# Tuning an antibody against V-type ATP synthase subunit D

The target was V-type ATP synthase subunit D from *Haemonchus contortus*: MSYKLTTPKRRLTYYSGKLETLITRYKAEGLETVMLPDEEKEISHNAARGKLQRLGERVGTIETTTTKIEEKLKDYAEAIDSLAEPSPKDVEDFERYSSRGEDAMSMAFDYTLQLQARIRAFDRRTQASQNILTRAEQNAPQMSP

The starting antibody Fv, with heavy (HC) and light (LC) chains each numbered sequentially: VH: QVQLKESGPGLVAPSQSLSITCTVSGFSLTNSLFNWVRQPPGKGLEWLGMIIGPRTTVYNSALKSRLSISKDNSKSQVFLKMNSLHTDDTARYYCARRNSPSKVYWGQGTTLTVSS VL: DIQMTQSPASLSASVGETVTITCRASGNIYNKLAWYQQKQGKSPQLLVYYASNLADGVPSRFSGSGSGTQYSLKINSLQPEDFGSYYCQHIVFLPRTFGGGTKLEIK

Predicted starting complex, target first:
């Protein structure tokens, strides 16, 4: 029995499941819709900044979890090296558990690209709205929040 | 997207040694299991061996005295080396990565001709 | 080592026909068998894993079956794109040997 493989398999499984859960939860919350305020409407700078911060926190959390999966994949591969000869079961398990982690990271990468695109689009709209508000403040009566 | 590309010398004299490199590119994981497979002209696929961990390898038993598989994770490269070549080693050489039971990536292969 | 005996070595069939390719293992492989398709000049591609599961994107006219030491790949209603070579491989033991292949040609 390859007792040395138990801990790497368990830790890889944990972080793979964590990443799967994060992606599922983030998509269900619809944080992509944070970018839906009509761009012809005025956007509060504090609200826009808060939304951008929340999107950035999702990217950071995904990236941290992805890094953990990569570390546990490396640990698992090194544990295989500690065996004199891996059994056919050990090879099959390595393929199965590593594949789950790789699939989770692939989904996370695709989702991160979407978030980053929305962050860039939101930054462009916020910058445009700021420029409009700045010109209006210079030319209009005082209207302070 | 994972991509595998084999590169090698093309033509080698008998009794010499072969070194073929599989370069992994795209969004790939270098700590994964890799296989080498060859196909002589007009013939079937022959599994040569695999590398599982950084150095753990399993070889085709008929060829294992002449084969060595290694990898360099920092370069995203897997290497196949074969000594004491003879004309029967003429084949197309593939690297392949089984990502899971349900998904296998293959390189396009590189042709080796062993001839005087 | 497990030896894989694949038959027939070649097969001629017309578009629209149904064909069956067989693969016999020298010992029980517990349904851990893959089928590959290789079109001329191309790399192999996975069709079936674990004897009966279709890989993503594989048309439903392909089906795998079998257990123990006897396995089959069935192709219903052949299409022009199905002609080429087919290989079985066991993926349960080391080394992971291939069958000898079946060349499927248009009649």
């Amino acid at each position: 029995m390859s007792y040395k493989l138990t801990t790497p398999k368990r830790r890889l499984t944990y972080y793979s499941g964590k990443l799967e859960t994060l992606i599922t939860r983030y998509k269900a919350e619809g944080l992509e819709t944070v970018m839906l305020p009509d761009e012809e409407k005025e956007i509060s700078h504090n609200a826009a900044r808060g939304k951008l911060q929340r999107l950035g926190e999702r990217v950071g959390t995904i990236e941290t979890t992805t890094t953990k999966i990569e570390e546990k994949l490396k640990d698992y591969a090194e544990a295989i090296d500690s065996l004199a000869e891996p059994s056919p079961k050990d090879v099959e398990d390595f393929e199965r558990y590593s594949s789950r982690g790789e699939d989770a990271m692939s989904m996370a990468f695709d989702y991160t690209l979407q978030l980053q695109a929305r962050i860039r689009a939101f930054d462009r709209r916020t910058q445009a709205s700021q420029n409009i508000l700045t010109r209006a403040e210079q030319n209009a009566p005082q209207m302070s929040p | 997207q994972v991509q595998l590309k084999e590169s090698g010398p093309g033509l080698v004299a008998p009794s010499q040694s072969l070194s073929i490199t599989c370069t992994v590119s795209g969004f790939s994981l270098t700590n994964s299991l890799f296989n080498w497979v060859r196909q002589p002209p007009g013939k079937g696929l022959e599994w040569l061996g695999m590398i599982i961990g950084p150095r753990t390898t399993v070889y085709n038993s008929a060829l294992k005295s002449r084969l060595s598989i290694s990898k360099d994770n920092s370069k995203s490269q897997v290497f196949l080396k074969m000594n004491s070549l003879h004309t029967d080693d003429t084949a197309r050489y593939y690297c392949a990565r089984r990502n899971s039971p349900s998904k296998v990536y293959w390189g396009q292969g590189t042709t080796l001709t062993v001839s005087s | 080592d497990i030896q894989m005996t694949q038959s027939p070595a070649s097969l001629s069939a017309s578009v629209g026909e149904t064909v069956t390719i067989t693969c016999r293992a020298s010992g029980n492989i517990y349904n851990k068998l893959a089928w590959y398709q290789q079109k001329q000049g191309k790399s192999p591609q996975l069709l079936v894993y674990y004897a009966s599961n279709l890989a993503d994107g594989v048309p439903s006219r392909f089906s795998g079956s079998g257990s123990g030491t006897q396995y089959s790949l069935k192709i219903n209603s052949l299409q022009p794109e199905d002609f080429g070579s087919y290989y079985c491989q066991h993926i349960v033991f080391l080394p992971r040997t291939f069958g000898g292949g079946t060349k499927l040609e248009i009649k």

Nothing here was measured: all structures and binding effects are computational predictions.

## Design 1

With HC S32W + HC R55H + LC R96K, the predicted interaction lost strength against the starting antibody. Originally, HC Ser32 in CDR-H1 hydrogen-bonded to target Glu102, the backbone of HC Arg55 in CDR-H2 bonded to target Asp81, and LC Arg96 in CDR-L3 formed a salt bridge with target Glu95. The variant could not be placed reliably, leaving the cause unclear.

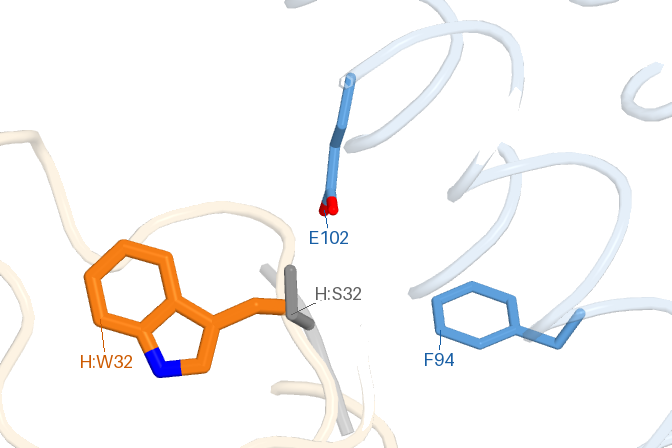
HC S32W near target Phe94 and Glu102, overlaid on the earlier pose, with the old side chain gray, the new one orange and the target blue. Throughout, dashed lines are the polar contacts of just the one model drawn; only those that persist from model to model count as bonds in the text.

## Design 2

After HC F27Y + HC L33Y + LC F93R, the antibody was predicted to hold the target more loosely than the start. HC Leu33 had rested against target Phe94 and Glu95, while HC Phe27 and LC Phe93 only grazed target Met105 and Pro88, respectively. Tyrosine may have been too bulky at HC 33, but the new pose was too uncertain to tell.

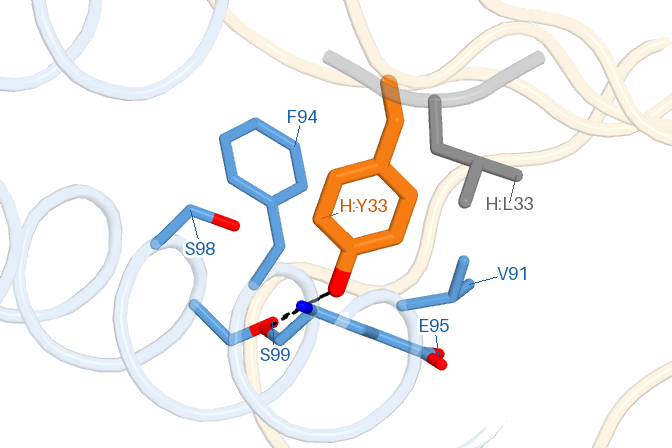
HC L33Y beside target Val91, Phe94 and Glu95.

## Design 3

With HC T56W + LC V92N, the complex was expected to be less stable than the original. HC Thr56 had nestled against target Ile80 and Pro86, bonding to Asp81 through both backbone and side chain; LC Val92 merely brushed target Pro88. No dependable pose emerged, though losing the threonine hydroxyl plausibly hurt.

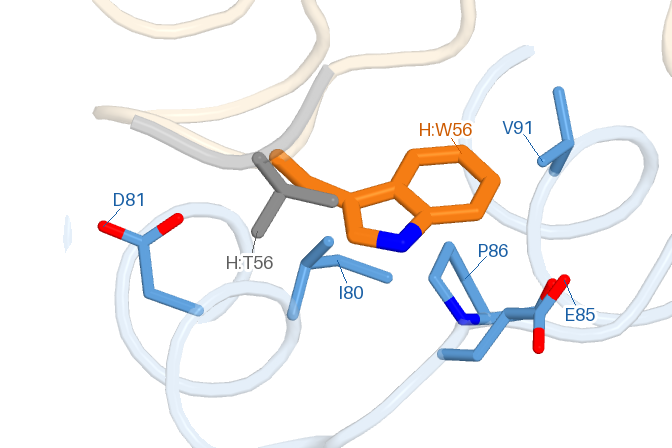
HC T56W near target Ile80, Asp81 and Pro86, overlaid on the earlier pose.

## Design 4

HC N31S + HC P54G + HC T56S made for a better predicted binder than the start and became the best design so far. HC Asn31 had only skimmed the target, whereas serine packed against target Leu73 and hydrogen-bonded to Glu102.

In CDR-H2, Gly54 traded proline's contacts with target Ala77, Glu78 and Asp81 for a backbone hydrogen bond to Asp81. Glycine has the backbone NH that proline lacks, a natural partner for a carboxylate. HC Ser56 kept threonine's bonds to that aspartate with less packing. Any of these mutations could have contributed.

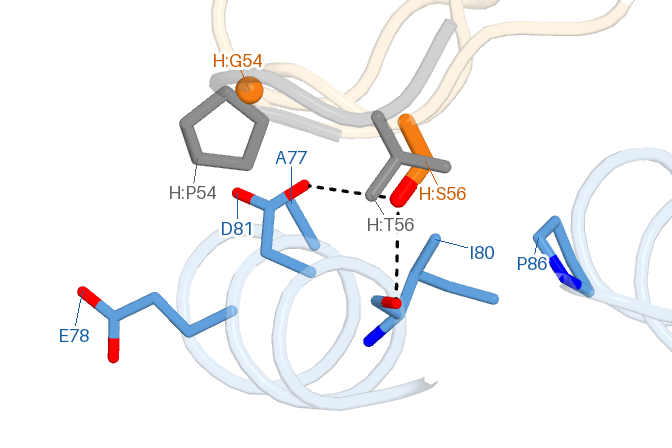
HC P54G + HC T56S around target Ile80, Asp81 and Pro86.

## Design 5

Modelled with the target, LC L94P seemed a weaker binder than design 4. The CDR-L3 leucine had lain at the fringe of target Pro88 and Val91, and such light contact does not explain the loss. Proline may have distorted the loop, although no trustworthy pose was available to show it.

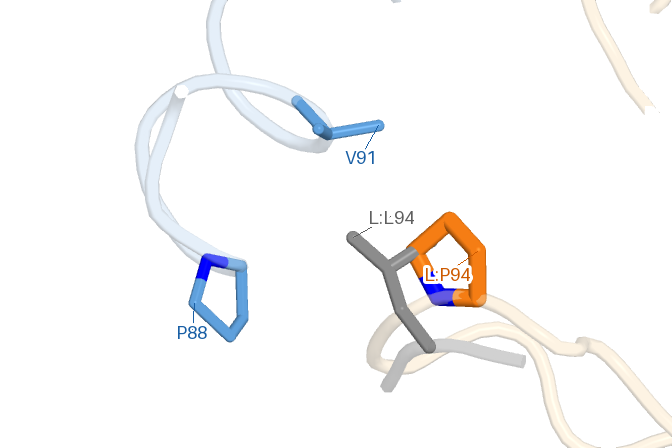
LC L94P beside target Pro88 and Val91.

## Design 6

The predicted effect of HC L33V + HC V104D was an improvement over design 4, making this the best design so far. HC Val33 covered target Phe94 and Glu95 as leucine had, and nearby HC Ser31 gained packing against target Glu102. Position 104 in CDR-H3 had no lasting target contact before or after. The smaller valine may have let CDR-H1 settle closer, but the mutations were not tested separately.

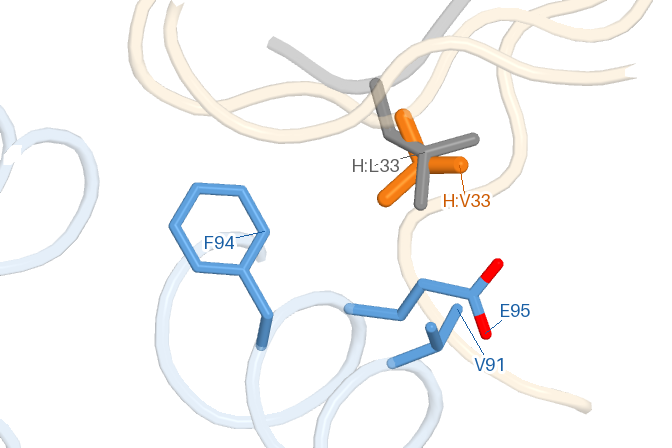
HC L33V against target Val91, Phe94 and Glu95.

## Design 7

With HC S31R + HC G53Y + HC K103T, the predicted interaction lost a great deal of strength against design 6. The mutations replaced the serine bonded to target Glu102, put a ring where glycine had skirted target Ala77, Ile80 and Asp81, and removed the lysine paired with target Asp103. Crowding and a lost salt bridge are both plausible causes, but the variant's placement was unreliable.

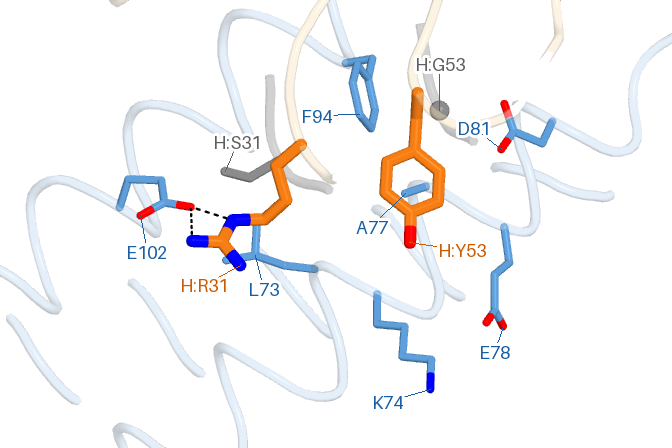
HC S31R + HC G53Y near target Leu73, Ala77, Asp81 and Glu102.

## Design 8

After HC S31L + HC S32I + LC R96D, the antibody was predicted to hold on far more loosely than design 6. HC Leu31 lost serine's contacts with target Leu73 and Glu102, and LC Asp96 lost the salt bridge to target Glu95, whose charge would be expected to repel it.

HC Ile32 packed against target Phe94 more than serine had, and HC Arg97 and Arg98 picked up salt bridges to target Glu102 and Glu95. These gains apparently could not compensate.

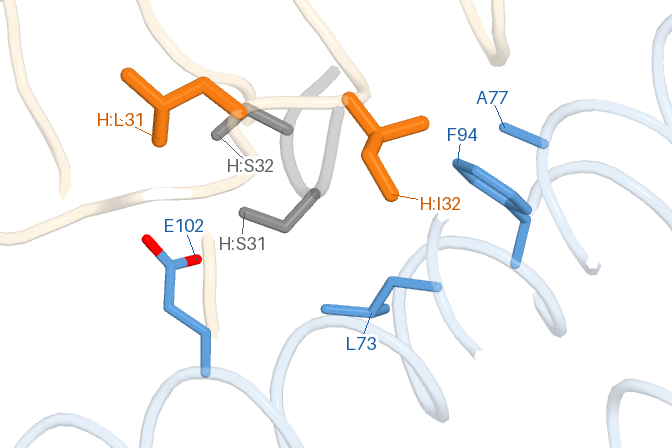
HC S31L + HC S32I near target Leu73, Phe94 and Glu102, with the old binder overlaid on the new pose.

## Design 9

With LC K32R + LC R96K, the complex was expected to be less stable than that of design 6. Both positions kept their salt bridges, LC 32 in CDR-L1 to target Glu92 and LC 96 to target Glu95, but Arg32 lacked lysine's packing against Glu92. Side-chain shape therefore seemed to matter as well as charge, at one position or both.

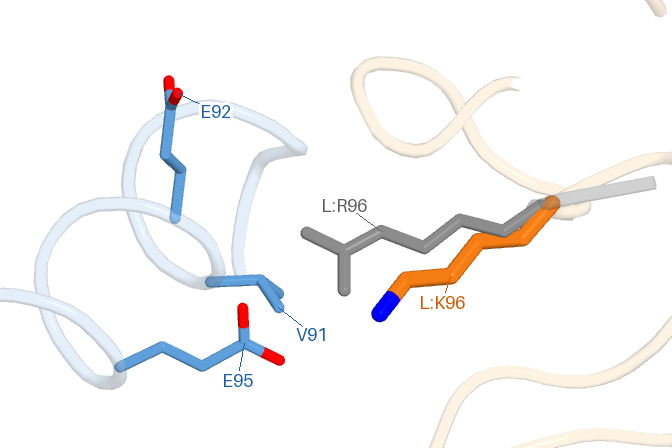
LC R96K near target Val91, Glu92 and Glu95.

## Design 10

HC R55K + LC L94W left predicted binding about unchanged, and design 6 stayed the best design so far. HC Lys55 reproduced arginine's packing and backbone bond to target Asp81. Where LC Leu94 had packed only against target Pro88, tryptophan also reached Ser87 and Val91 and bonded to the Pro86 backbone. Meanwhile HC Arg97 paired with target Glu102, but HC Thr30 and Ser31 lost packing, perhaps cancelling the gains.

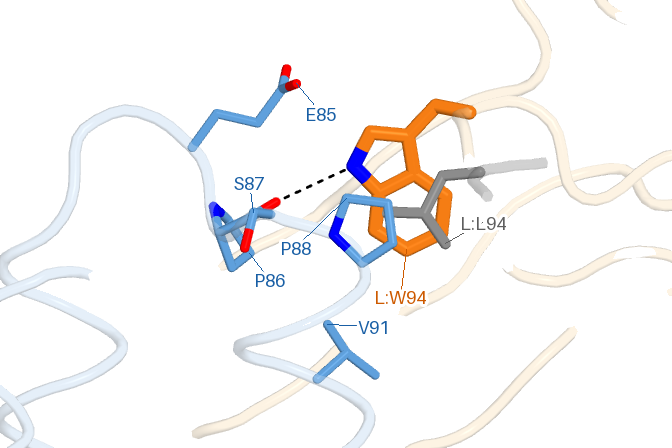
LC L94W along target Pro86, Ser87, Pro88 and Val91.

## Design 11

Modelled with the target, HC S31W appeared a far stronger binder than design 6 and became the best design so far. Tryptophan retained serine's packing against target Leu73 and Glu102 and the hydrogen bond to Glu102, while extending to Glu70. The indole probably suited this helical patch because it combines a broad nonpolar face with an NH donor.

In CDR-H3, HC Arg97 gained a salt bridge to target Glu102 and HC Asn99 a hydrogen bond to target Ser98. HC Ser56 slipped away from target Pro86.

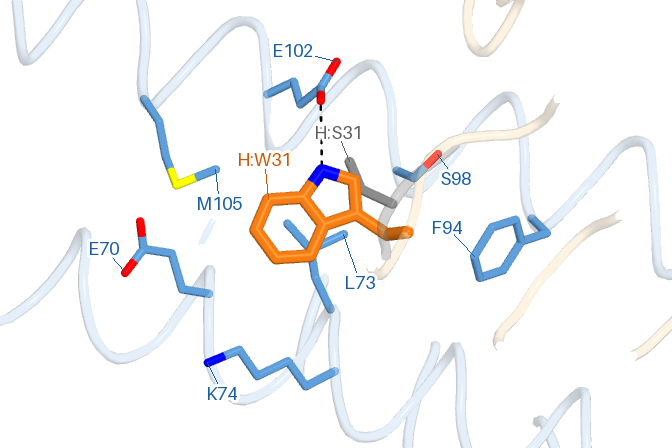
HC S31W among target Glu70, Leu73 and Glu102.

## Design 12

Judged against design 11, HC W31F + HC N99Y reduced predicted binding. HC Phe31 still leaned on target Leu73 but lost Glu70 and Glu102. HC Tyr99 exchanged asparagine's bond to target Ser98 for packing against Ser99, Glu102 and Asp103, with hydrogen bonds to Ser99 and Asp103. Phenylalanine's smaller ring and missing donor offer a likely explanation, though tyrosine may have shared responsibility.

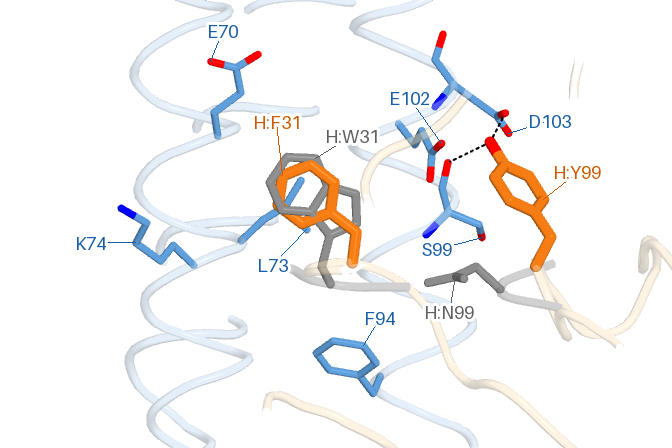
HC W31F + HC N99Y near target Leu73, Ser99, Glu102 and Asp103.

## Design 13

The predicted interaction of LC L94I kept about the strength of design 11, which remained the best design so far. Isoleucine sat against target Pro88 just as leucine had, suggesting that this loop contact tolerates either branching pattern.

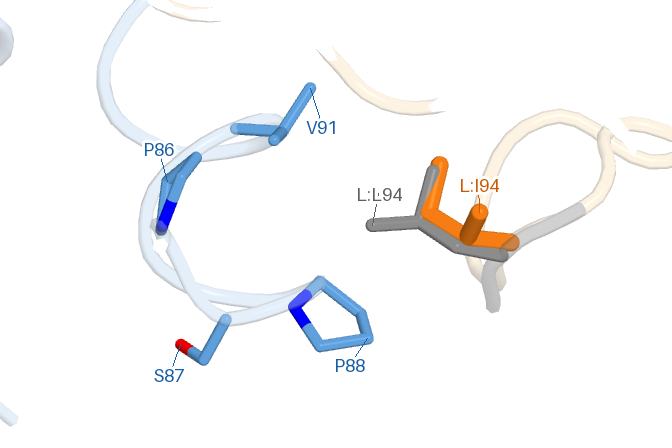
LC L94I beside target Pro88 and Val91.

## Design 14

After HC G54K + HC R55Q, the antibody was predicted to hold on more loosely than design 11. Both positions kept their backbone bonds to target Asp81, and Gln55 packed against it as arginine had. HC Ser56 gained a bond to Asp81, while HC Asn99 lost its bond to target Ser98. The local contacts do not explain the decline; glycine's flexibility may have mattered.

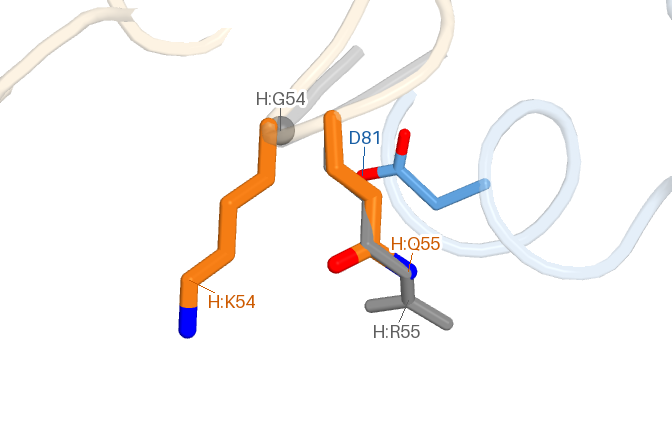
HC G54K + HC R55Q around target Asp81.

## What the target wants

The best overall was design 11, carrying HC N31W + HC L33V + HC P54G + HC T56S + HC V104D. It was predicted to bind far better than the start, with a confidently modelled interface.

Its sequence: VH: QVQLKESGPGLVAPSQSLSITCTVSGFSLTWSVFNWVRQPPGKGLEWLGMIIGGRSTVYNSALKSRLSISKDNSKSQVFLKMNSLHTDDTARYYCARRNSPSKDYWGQGTTLTVSS VL: DIQMTQSPASLSASVGETVTITCRASGNIYNKLAWYQQKQGKSPQLLVYYASNLADGVPSRFSGSGSGTQYSLKINSLQPEDFGSYYCQHIVFLPRTFGGGTKLEIK

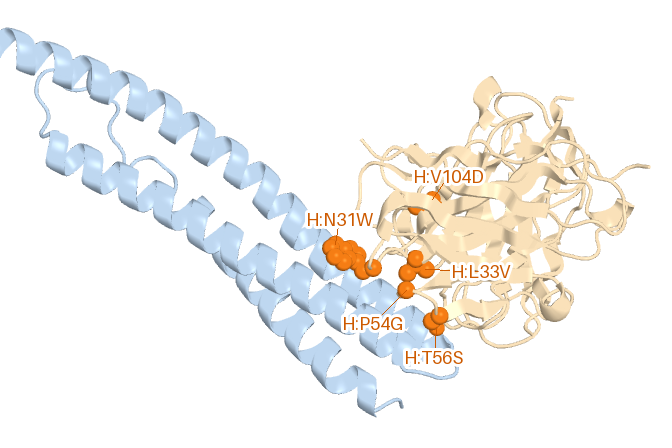
The final complex, with the target pale blue, the antibody pale orange and mutated side chains as orange spheres.

The predictions most clearly favor tryptophan at HC 31, covering target Glu70 and Leu73 while bonding to Glu102. They also favor aliphatic side chains on the target's nonpolar patch: HC Val33 on Phe94, HC Met50 on Val91, and HC Ile52 on Ile80, Pro86 and Val91. Target Asp81 is best met by the backbone of HC 54–56, with small residues flanking Arg55.

The acidic helix face favors positive partners: LC Lys32 for target Glu92, LC Arg96 for Glu95, and HC Arg97 for Glu102. HC Asn99 adds a polar contact to target Ser98, while LC 94 accommodates leucine, isoleucine and probably tryptophan.

The predictions argue against proline at LC 94. More tentatively, since these came in combinations, they disfavor an acid or lysine at LC 96, arginine, leucine or phenylalanine at HC 31, and bulky rings at HC 32, 33, 53 and 56.